# Nanobody edits against a pyridoxal phosphate homeostasis protein

The target was the pyridoxal phosphate homeostasis protein from Pseudomonadota, which carries the active form of vitamin B6. The site in question consisted mostly of surface loops, with neighbouring pieces of helix and strand.

Target sequence: MNISHNLSLVLDRINKAESTAHRKLGSVQLLAVSKTQPASAVRAAIEAGHRHFGENYLQDALSKIPHFPEATWHFIGTIQSNKTRDIAKHFDYVHSVSSLKVIQRLNAQREEEQGPLNIFLQMNVAHEASKSGANQREIEELAAAALDSPRLNLLGLMAIPPAGLTPEELGTYYRKLTGQQNKLAQRFGQVLGECSFGMSQDLEVAIASGSTWVRVGTAIFGPRAGTIANN

Starting nanobody (VHH, 119 residues): QVQLQESGGGLVQAGGSLRLSCAASGTISRINQMGWYRQAPGKQREWVAGINVGGNTGYADFVKGRFTISRDNAKNTVFLQMNSLKPEDTAVYYCNRQPRPSSDGEAPWGKGTQVTVSS

The predicted pose of the binder on its target:
Amino acid sequence: MNISHNLSLVLDRINKAESTAHRKLGSVQLLAVSKTQPASAVRAAIEAGHRHFGENYLQDALSKIPHFPEATWHFIGTIQSNKTRDIAKHFDYVHSVSSLKVIQRLNAQREEEQGPLNIFLQMNVAHEASKSGANQREIEELAAAALDSPRLNLLGLMAIPPAGLTPEELGTYYRKLTGQQNKLAQRFGQVLGECSFGMSQDLEVAIASGSTWVRVGTAIFGPRAGTIANN
Amino acid sequence: QVQLQESGGGLVQAGGSLRLSCAASGTISRINQMGWYRQAPGKQREWVAGINVGGNTGYADFVKGRFTISRDNAKNTVFLQMNSLKPEDTAVYYCNRQPRPSSDGEAPWGKGTQVTVSS
């Protein structure tokens, strides 16, 4: 597996999608999703110049983070309330915030000398009962709480769409997210200038819909070692 | 403790431009968001534009596309470039750090700078 080559292909794909959508080059950041990948894979990506890594599982991430002080770490997994101290201590970004309890705990547990913890609020745009994320009513209350939290920096919204949407349906889905983000910005007089949506299979639609962070794993790292063993 | 002073207002004909400045007495690099607000006589103060520490910007719907906010942390200054001005943009313009929702109305406001757009 040549991680440097794979990174260049994904970055070229992002740049092309930016151009097609008439967006400035560099408007979209790549989050390399390194869950279940060994430290050697993260090292190879860093040697290729990449600095932003996404992790779903706290213990997996903690085994890697100390070895890479030059990396910026994003937590993108389900947040368990009893894990918020370690998340607040070791991460620079959290994309998956969806409850008041988590907001309060992250704010209390983030040390001031670390600077504010960057967060996205995860929105359940489709209102699916099995999906994580706050509904539309909840998102306004969470935004207010996050904006009141001096150790947190609210950047915008995150979403993971349901499977099986056509490109047109997916574009409508993402515009609901960005529309809600614009309403929050207007209501609170705040800049919410970033948003986290889009993965390998819908990268172009996500970029055309205004995403600023796309999350890509397998296209960079290949199948995780455990995929064959854990299937 | 950061004190803020607005300048750059004046009288301009419709379609004209002005550049507002917000000079800070202390460092603004630690202030998460800075913003511009305006208040016309008999109306409530309203948000116009904001810029965060990372340089991301946001604009109220009524001004998007005509105004540009920028931030120079080395000079401790925030700017508002106002183009294509309309008579309804006439107001006193204020800069401030973003008030927190629970403490809205407690943020200290400066004297502002008057912008008057003639038809």

Every structure and binding effect here was computed, not measured. Numbering runs sequentially along each chain and follows no antibody scheme. A script chose the edits and applied them to the running best, initially the starting design, which could not be placed reliably on the target.

## CDR2 and CDR3

Predicted binding with Y59I/P101K/S102I worsened. The edits trimmed an aromatic residue in CDR2 and put a positive charge and a hydrophobic side chain into CDR3. Neither design had a trustworthy pose, so contacts could not explain the drop, and the start remained the running best.

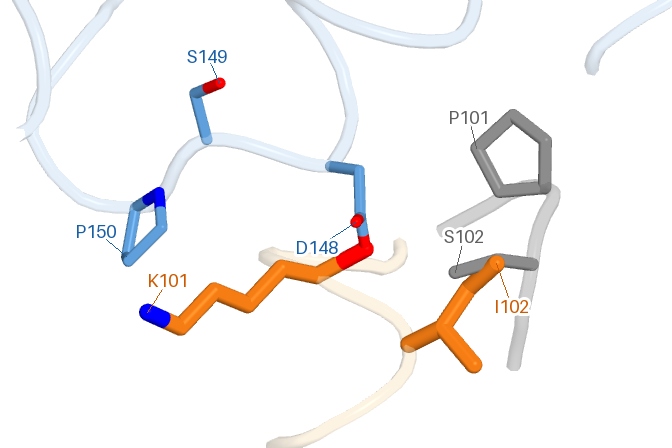
P101K and S102I near target Asp148, Ser149 and Pro150, with the old binder laid onto the new pose, old side chains gray, new ones orange and target residues blue. Each close-up shows one of several predicted models, with close polar atoms joined by dashes; the description keeps to bonds found in a majority of the models.

G54R/N56Y/P101G: a better binder, by prediction. A defined pose appeared. In CDR2, Arg54 formed a salt bridge with target Glu194 and a hydrogen bond to target Tyr93, while Tyr56 lay against target Gly193 and Glu194. In CDR3, Gly101 made a backbone-to-backbone hydrogen bond with target Leu147.

Arginine offered the reach and charge that glycine lacked beside an acidic residue, and removing the proline may have let CDR3 adjust its backbone. No edit could be credited alone, and all three were carried forward.

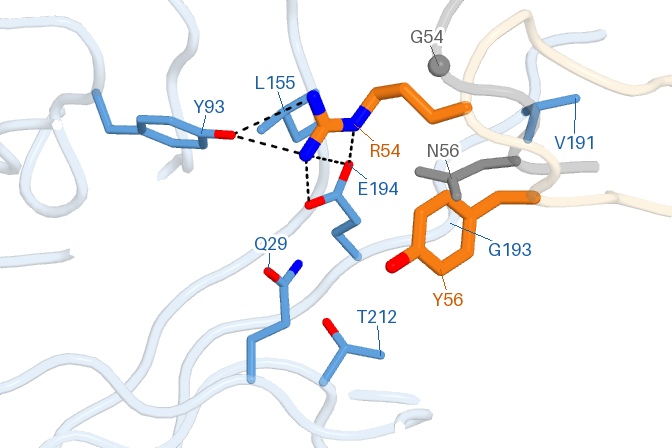
N56Y and G54R among target residues including Tyr93, Gly193 and Glu194.

The way I saw it, Y56L/S102T was a large loss for predicted binding. Tyr56 had rested on target Gly193 and Glu194, and the backbone of CDR3 Ser102 had bonded to target Asp148. The variant no longer settled into a reliable pose. Losing the flat ring or adding a branched side chain beside that backbone bond could each have been responsible.

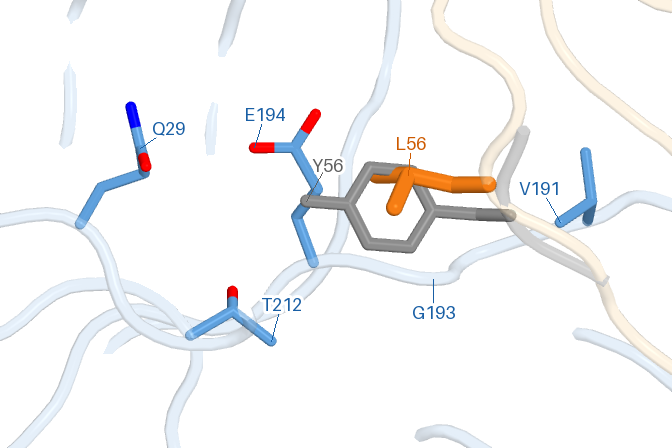
Y56L with target Gln29, Val191, Gly193, Glu194 and Thr212.

## Around the target's Gln190 loop

Modelled binding with Q33H/I51M/R100N worsened sharply. CDR1 Gln33 had nestled against target Gln190 and Val191, hydrogen bonding to both, whereas CDR2 Ile51 had only grazed that valine. CDR3 Arg100 had bonded to the backbone of target Ser149, Pro150 and Leu152. No dependable pose survived. Asparagine was probably too short to replace the arginine, though the other edits may also have hurt.

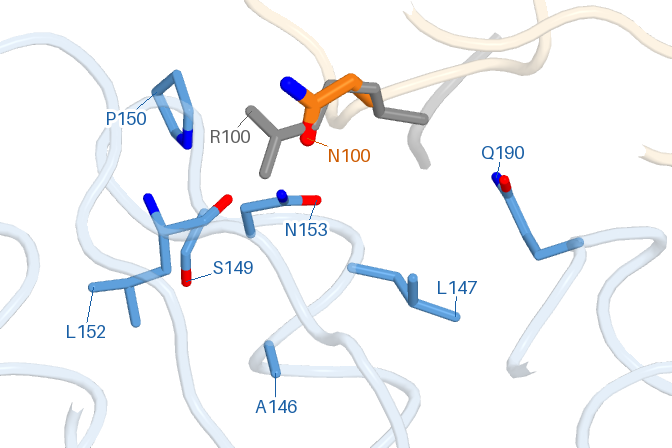
R100N among target residues including Leu147, Ser149, Pro150 and Leu152.

Q98P: a better binder in the computation, and the new running best. Gln98 in CDR3 had bonded to the backbone of target Gly189, and proline instead sat against target Gln190. Framework Tyr37 and Trp47 picked up bonds to that Gly189 backbone, and CDR1 Asn32 gained one to target Asn153, while binder Arg100 lost its bonds to target Ser149 and Leu152. My inference was that the compact, rigid proline let the framework seat better against the loop.

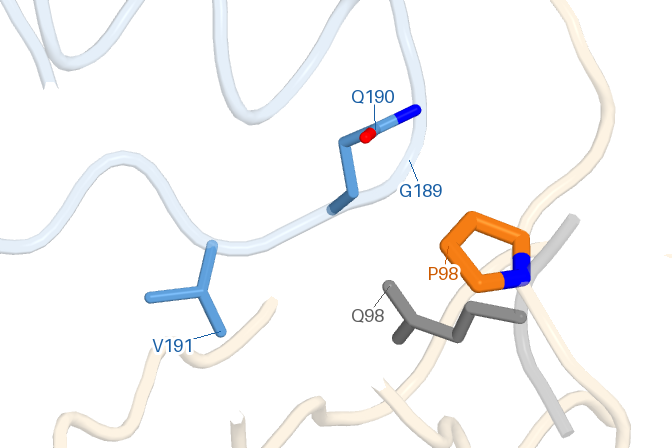
Q98P beside target Gly189, Gln190 and Val191.

I read N32E/P98H as a major loss for predicted binding. It replaced both the asparagine bonded to target Asn153 and the proline resting on target Gln190, and the pose became uncertain. A longer, charged residue at 32 or a bulkier ring at 98 could have disturbed the fit.

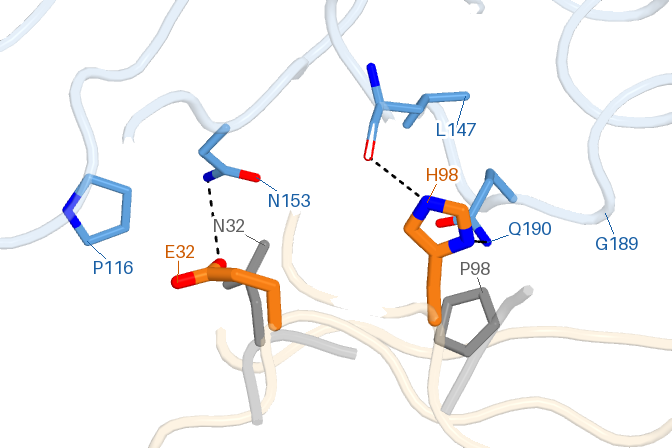
P98H and N32E with target residues including Asn153, Gly189 and Gln190.

Binding with I51L/P99V was predicted to fall steeply. Leu51 brushed target Val191 just as isoleucine had. In CDR3, the backbone of Pro99 had bonded to target Gln190, which Val99 hardly reached.

Binder Gln33 gained a bond to target Gln190, and binder Asn52 gained packing on target Val191. However, the binder lost the bonds from Tyr37 to target Gly189 and from Gly101 to target Asp148, along with Trp47's packing against target Gln190. Pro99 may have been holding CDR3 in shape, but it was never edited alone.

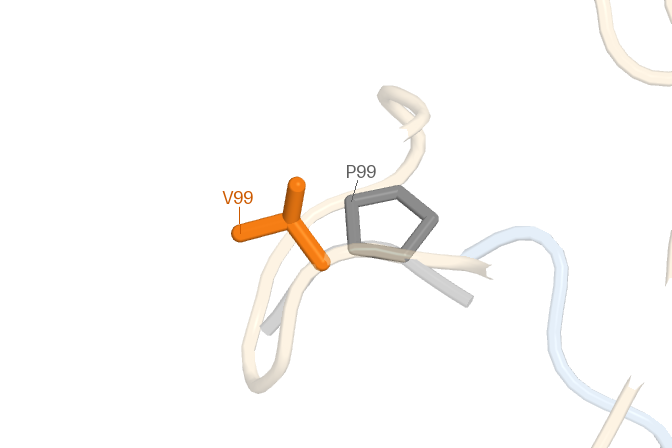
P99V, with no target residue close enough to draw.

R30W/P98T/R100H: a much worse binder, as modelled. CDR1 Arg30 had made no lasting contact, but Pro98 had leaned on target Gln190, and Arg100 had by then been bonding to the backbone of target Leu147. The variant could not be placed with confidence. I suspected the CDR3 edits, since both removed residues that touched the target.

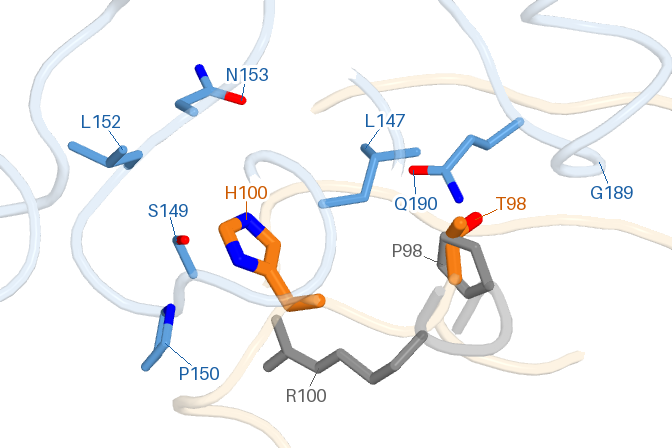
R100H and P98T, with the variant laid onto the earlier design's pose, near target residues including Leu147, Pro150 and Gln190.

## The end of CDR2, CDR1 and the middle of CDR3

To my eye, Y59H was a loss for predicted binding. This CDR2 position bonded to target Gln186 through its own backbone, and histidine kept that bond. The contacts did not account for the decline.

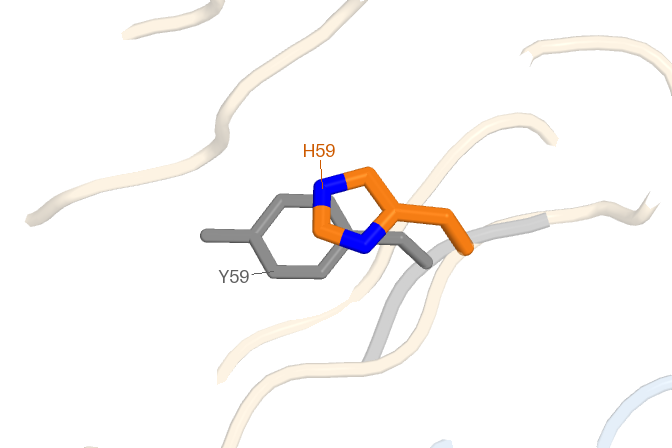
Y59H, with no target residue within drawing distance.

Computed binding with R30E/I31Y improved, and both edits joined the running best. Neither CDR1 position held a steady target contact before or after. The charge reversal or the new aromatic ring might have acted through electrostatics or loop shape, but that remained a guess.

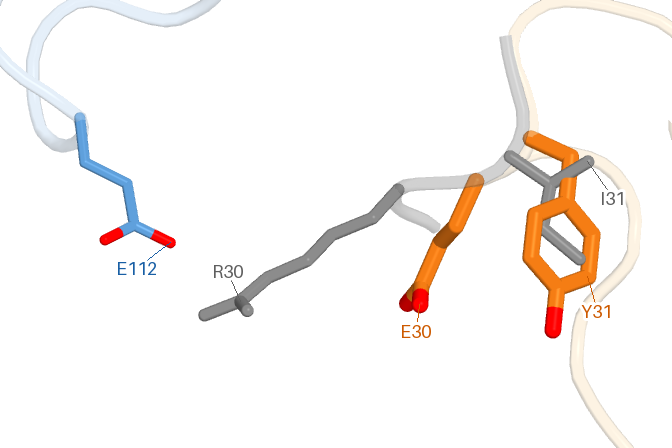
R30E and I31Y with target Glu112.

Y59D: essentially no change in predicted binding, so tyrosine stayed. The backbone bond to target Gln186 persisted. Binder Gln33 gained a bond to target Gln190 and binder Arg54 settled against target Leu155, while binder Trp47 lost its packing on target Gln190. An aromatic ring at 59 appeared dispensable.

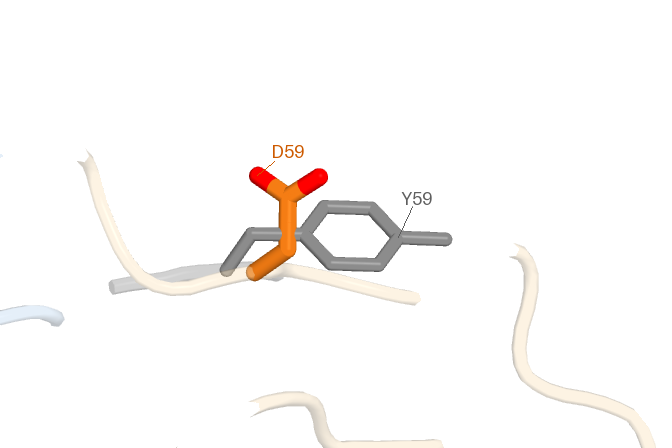
Y59D, with no target residue near enough to show.

As I saw it, N32D/R100T was a heavy loss for modelled binding. Asn32 had bonded to target Asn153, whereas Asp32 found no stable partner. Arg100 had lain against target Pro150, while Thr100 only skimmed target Leu147, Asp148 and Ser149. Aspartate lacks the amide's hydrogen bond donor and threonine lacks arginine's reach, so either edit could have done the damage.

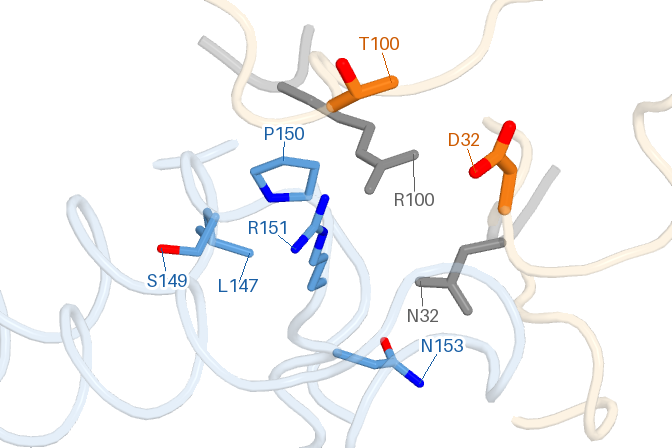
R100T and N32D with target Leu147, Ser149, Pro150, Arg151 and Asn153.

## Facing target Val191 and Pro150

Predicted binding with Y56V held about level, and the edit was not kept. Where tyrosine had covered target Gly193 and Glu194, valine fitted against target Val191 and Glu194. Binder Asn52 added a bond to that glutamate, and binder Asn32 added packing on target Asn153.

The ring therefore seemed replaceable. That cast some suspicion on S102T in the earlier Y56L/S102T variant, although leucine differs in shape and was tried in another background.

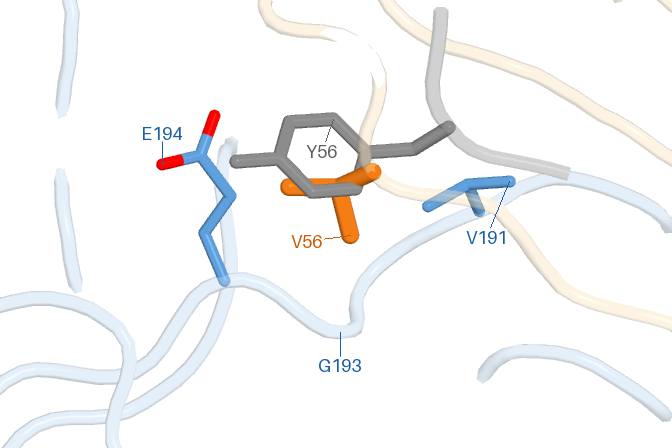
Y56V beside target Val191, Gly193 and Glu194.

Y56K/T57Q: a far worse binder, according to the prediction. Lys56 gave up tyrosine's packing and merely brushed target Val191 and Gly193, while Gln57 touched target Val191 as lightly as threonine had. Binder Arg54 also stopped packing against target Glu194. An extra positive charge near the glutamate apparently did not make up for the lost fit, though T57Q may have shared the blame.

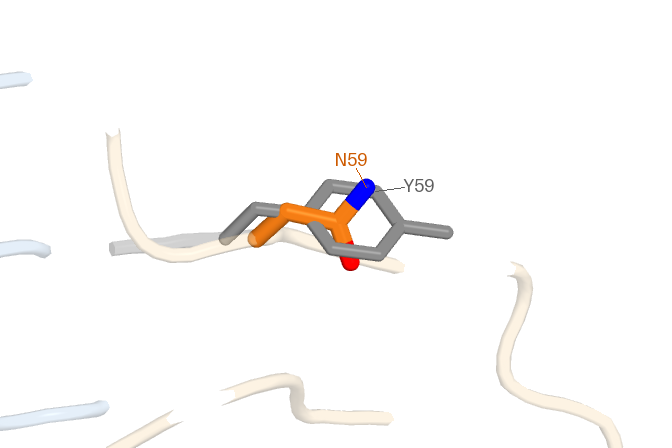
Y59N, with no target residue close enough to appear.



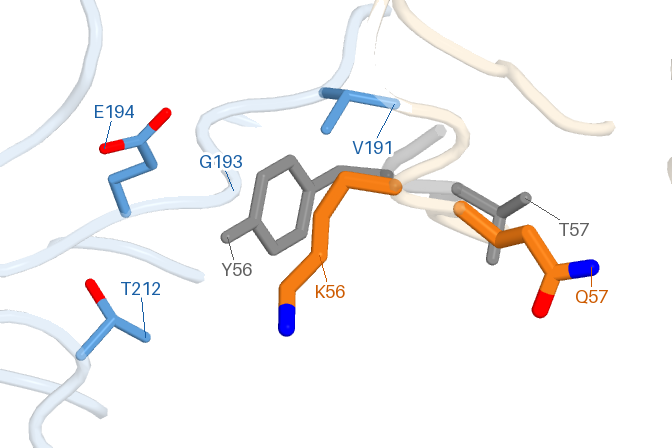
Y56K and T57Q with target Val191, Gly193, Glu194 and Thr212.

In my reading, Y59N, tried just before Y56K/T57Q on the same running best, was a non-event for predicted binding and was not kept. The backbone bond to target Gln186 remained, and framework Asp61 gained a bond to the same residue. A backbone contact would explain the tolerance of asparagine and aspartate, but not the cost of histidine.

Expected binding with G58I/R100F/G101S worsened greatly, and the nanobody adopted a different pose. CDR2 Gly58 had scarcely met target Val191, whereas Ile58 lay against target Glu112 and Pro150. Phe100 and Ser101 held no stable contacts, forfeiting the packing on target Pro150 and the backbone bond to target Asp148. Added bulk at either glycine, or the loss of arginine, may have disfavoured the earlier arrangement.

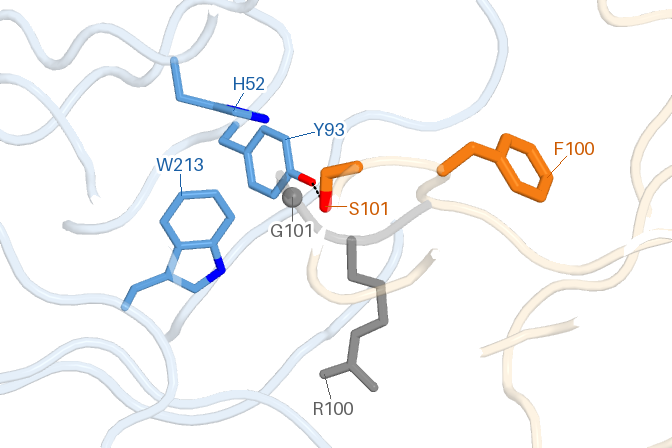
R100F and G101S, with the old binder laid onto the new pose, near target His52, Tyr93 and Trp213.

## The whole interface

The overall best design carried R30E/I31Y/G54R/N56Y/Q98P/P101G. It was predicted to bind far better than the start, with a confidently modelled interface.

Final sequence: QVQLQESGGGLVQAGGSLRLSCAASGTISEYNQMGWYRQAPGKQREWVAGINVRGYTGYADFVKGRFTISRDNAKNTVFLQMNSLKPEDTAVYYCNRPPRGSSDGEAPWGKGTQVTVSS

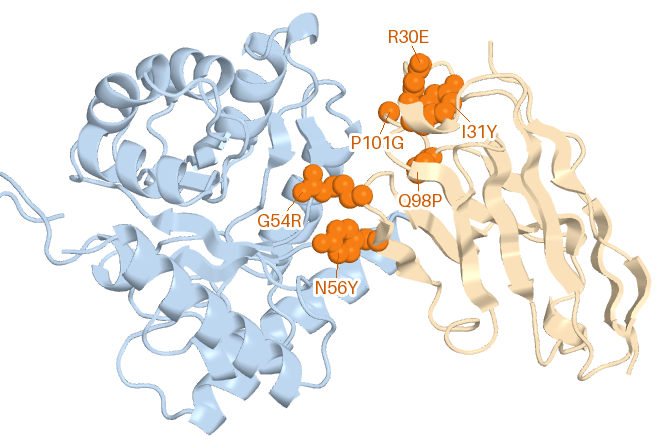
The final complex, with the target pale blue, the binder pale orange and side chains that differ from the start as orange spheres.

The predictions favoured a binder built around the target's Gly189 to Glu194 loop. That meant a long, positive Arg54 for target Glu194 and Tyr93, and an uncharged packing residue, tyrosine or valine, at 56. Binder Gln33, Trp47 and a compact Pro98 surrounded target Gln190. Further along, the amide of Asn32 met target Asn153, the long Arg100 rested on target Pro150, and the Gly101 backbone bonded to target Asp148.

The binder backbone at 59 and 61 engaged target Gln186, with tyrosine, aspartate or asparagine preferred over histidine at 59. Binder Glu30 and Tyr31 were favoured as a pair despite having no steady contact.

The predictions argued against variants that replaced binder Asn32, Pro98, Pro99, Arg100 or Ser102, put leucine or lysine at 56, or enlarged Gly58 and Gly101. Those warnings all came from combined edits, so they applied less firmly to any single position.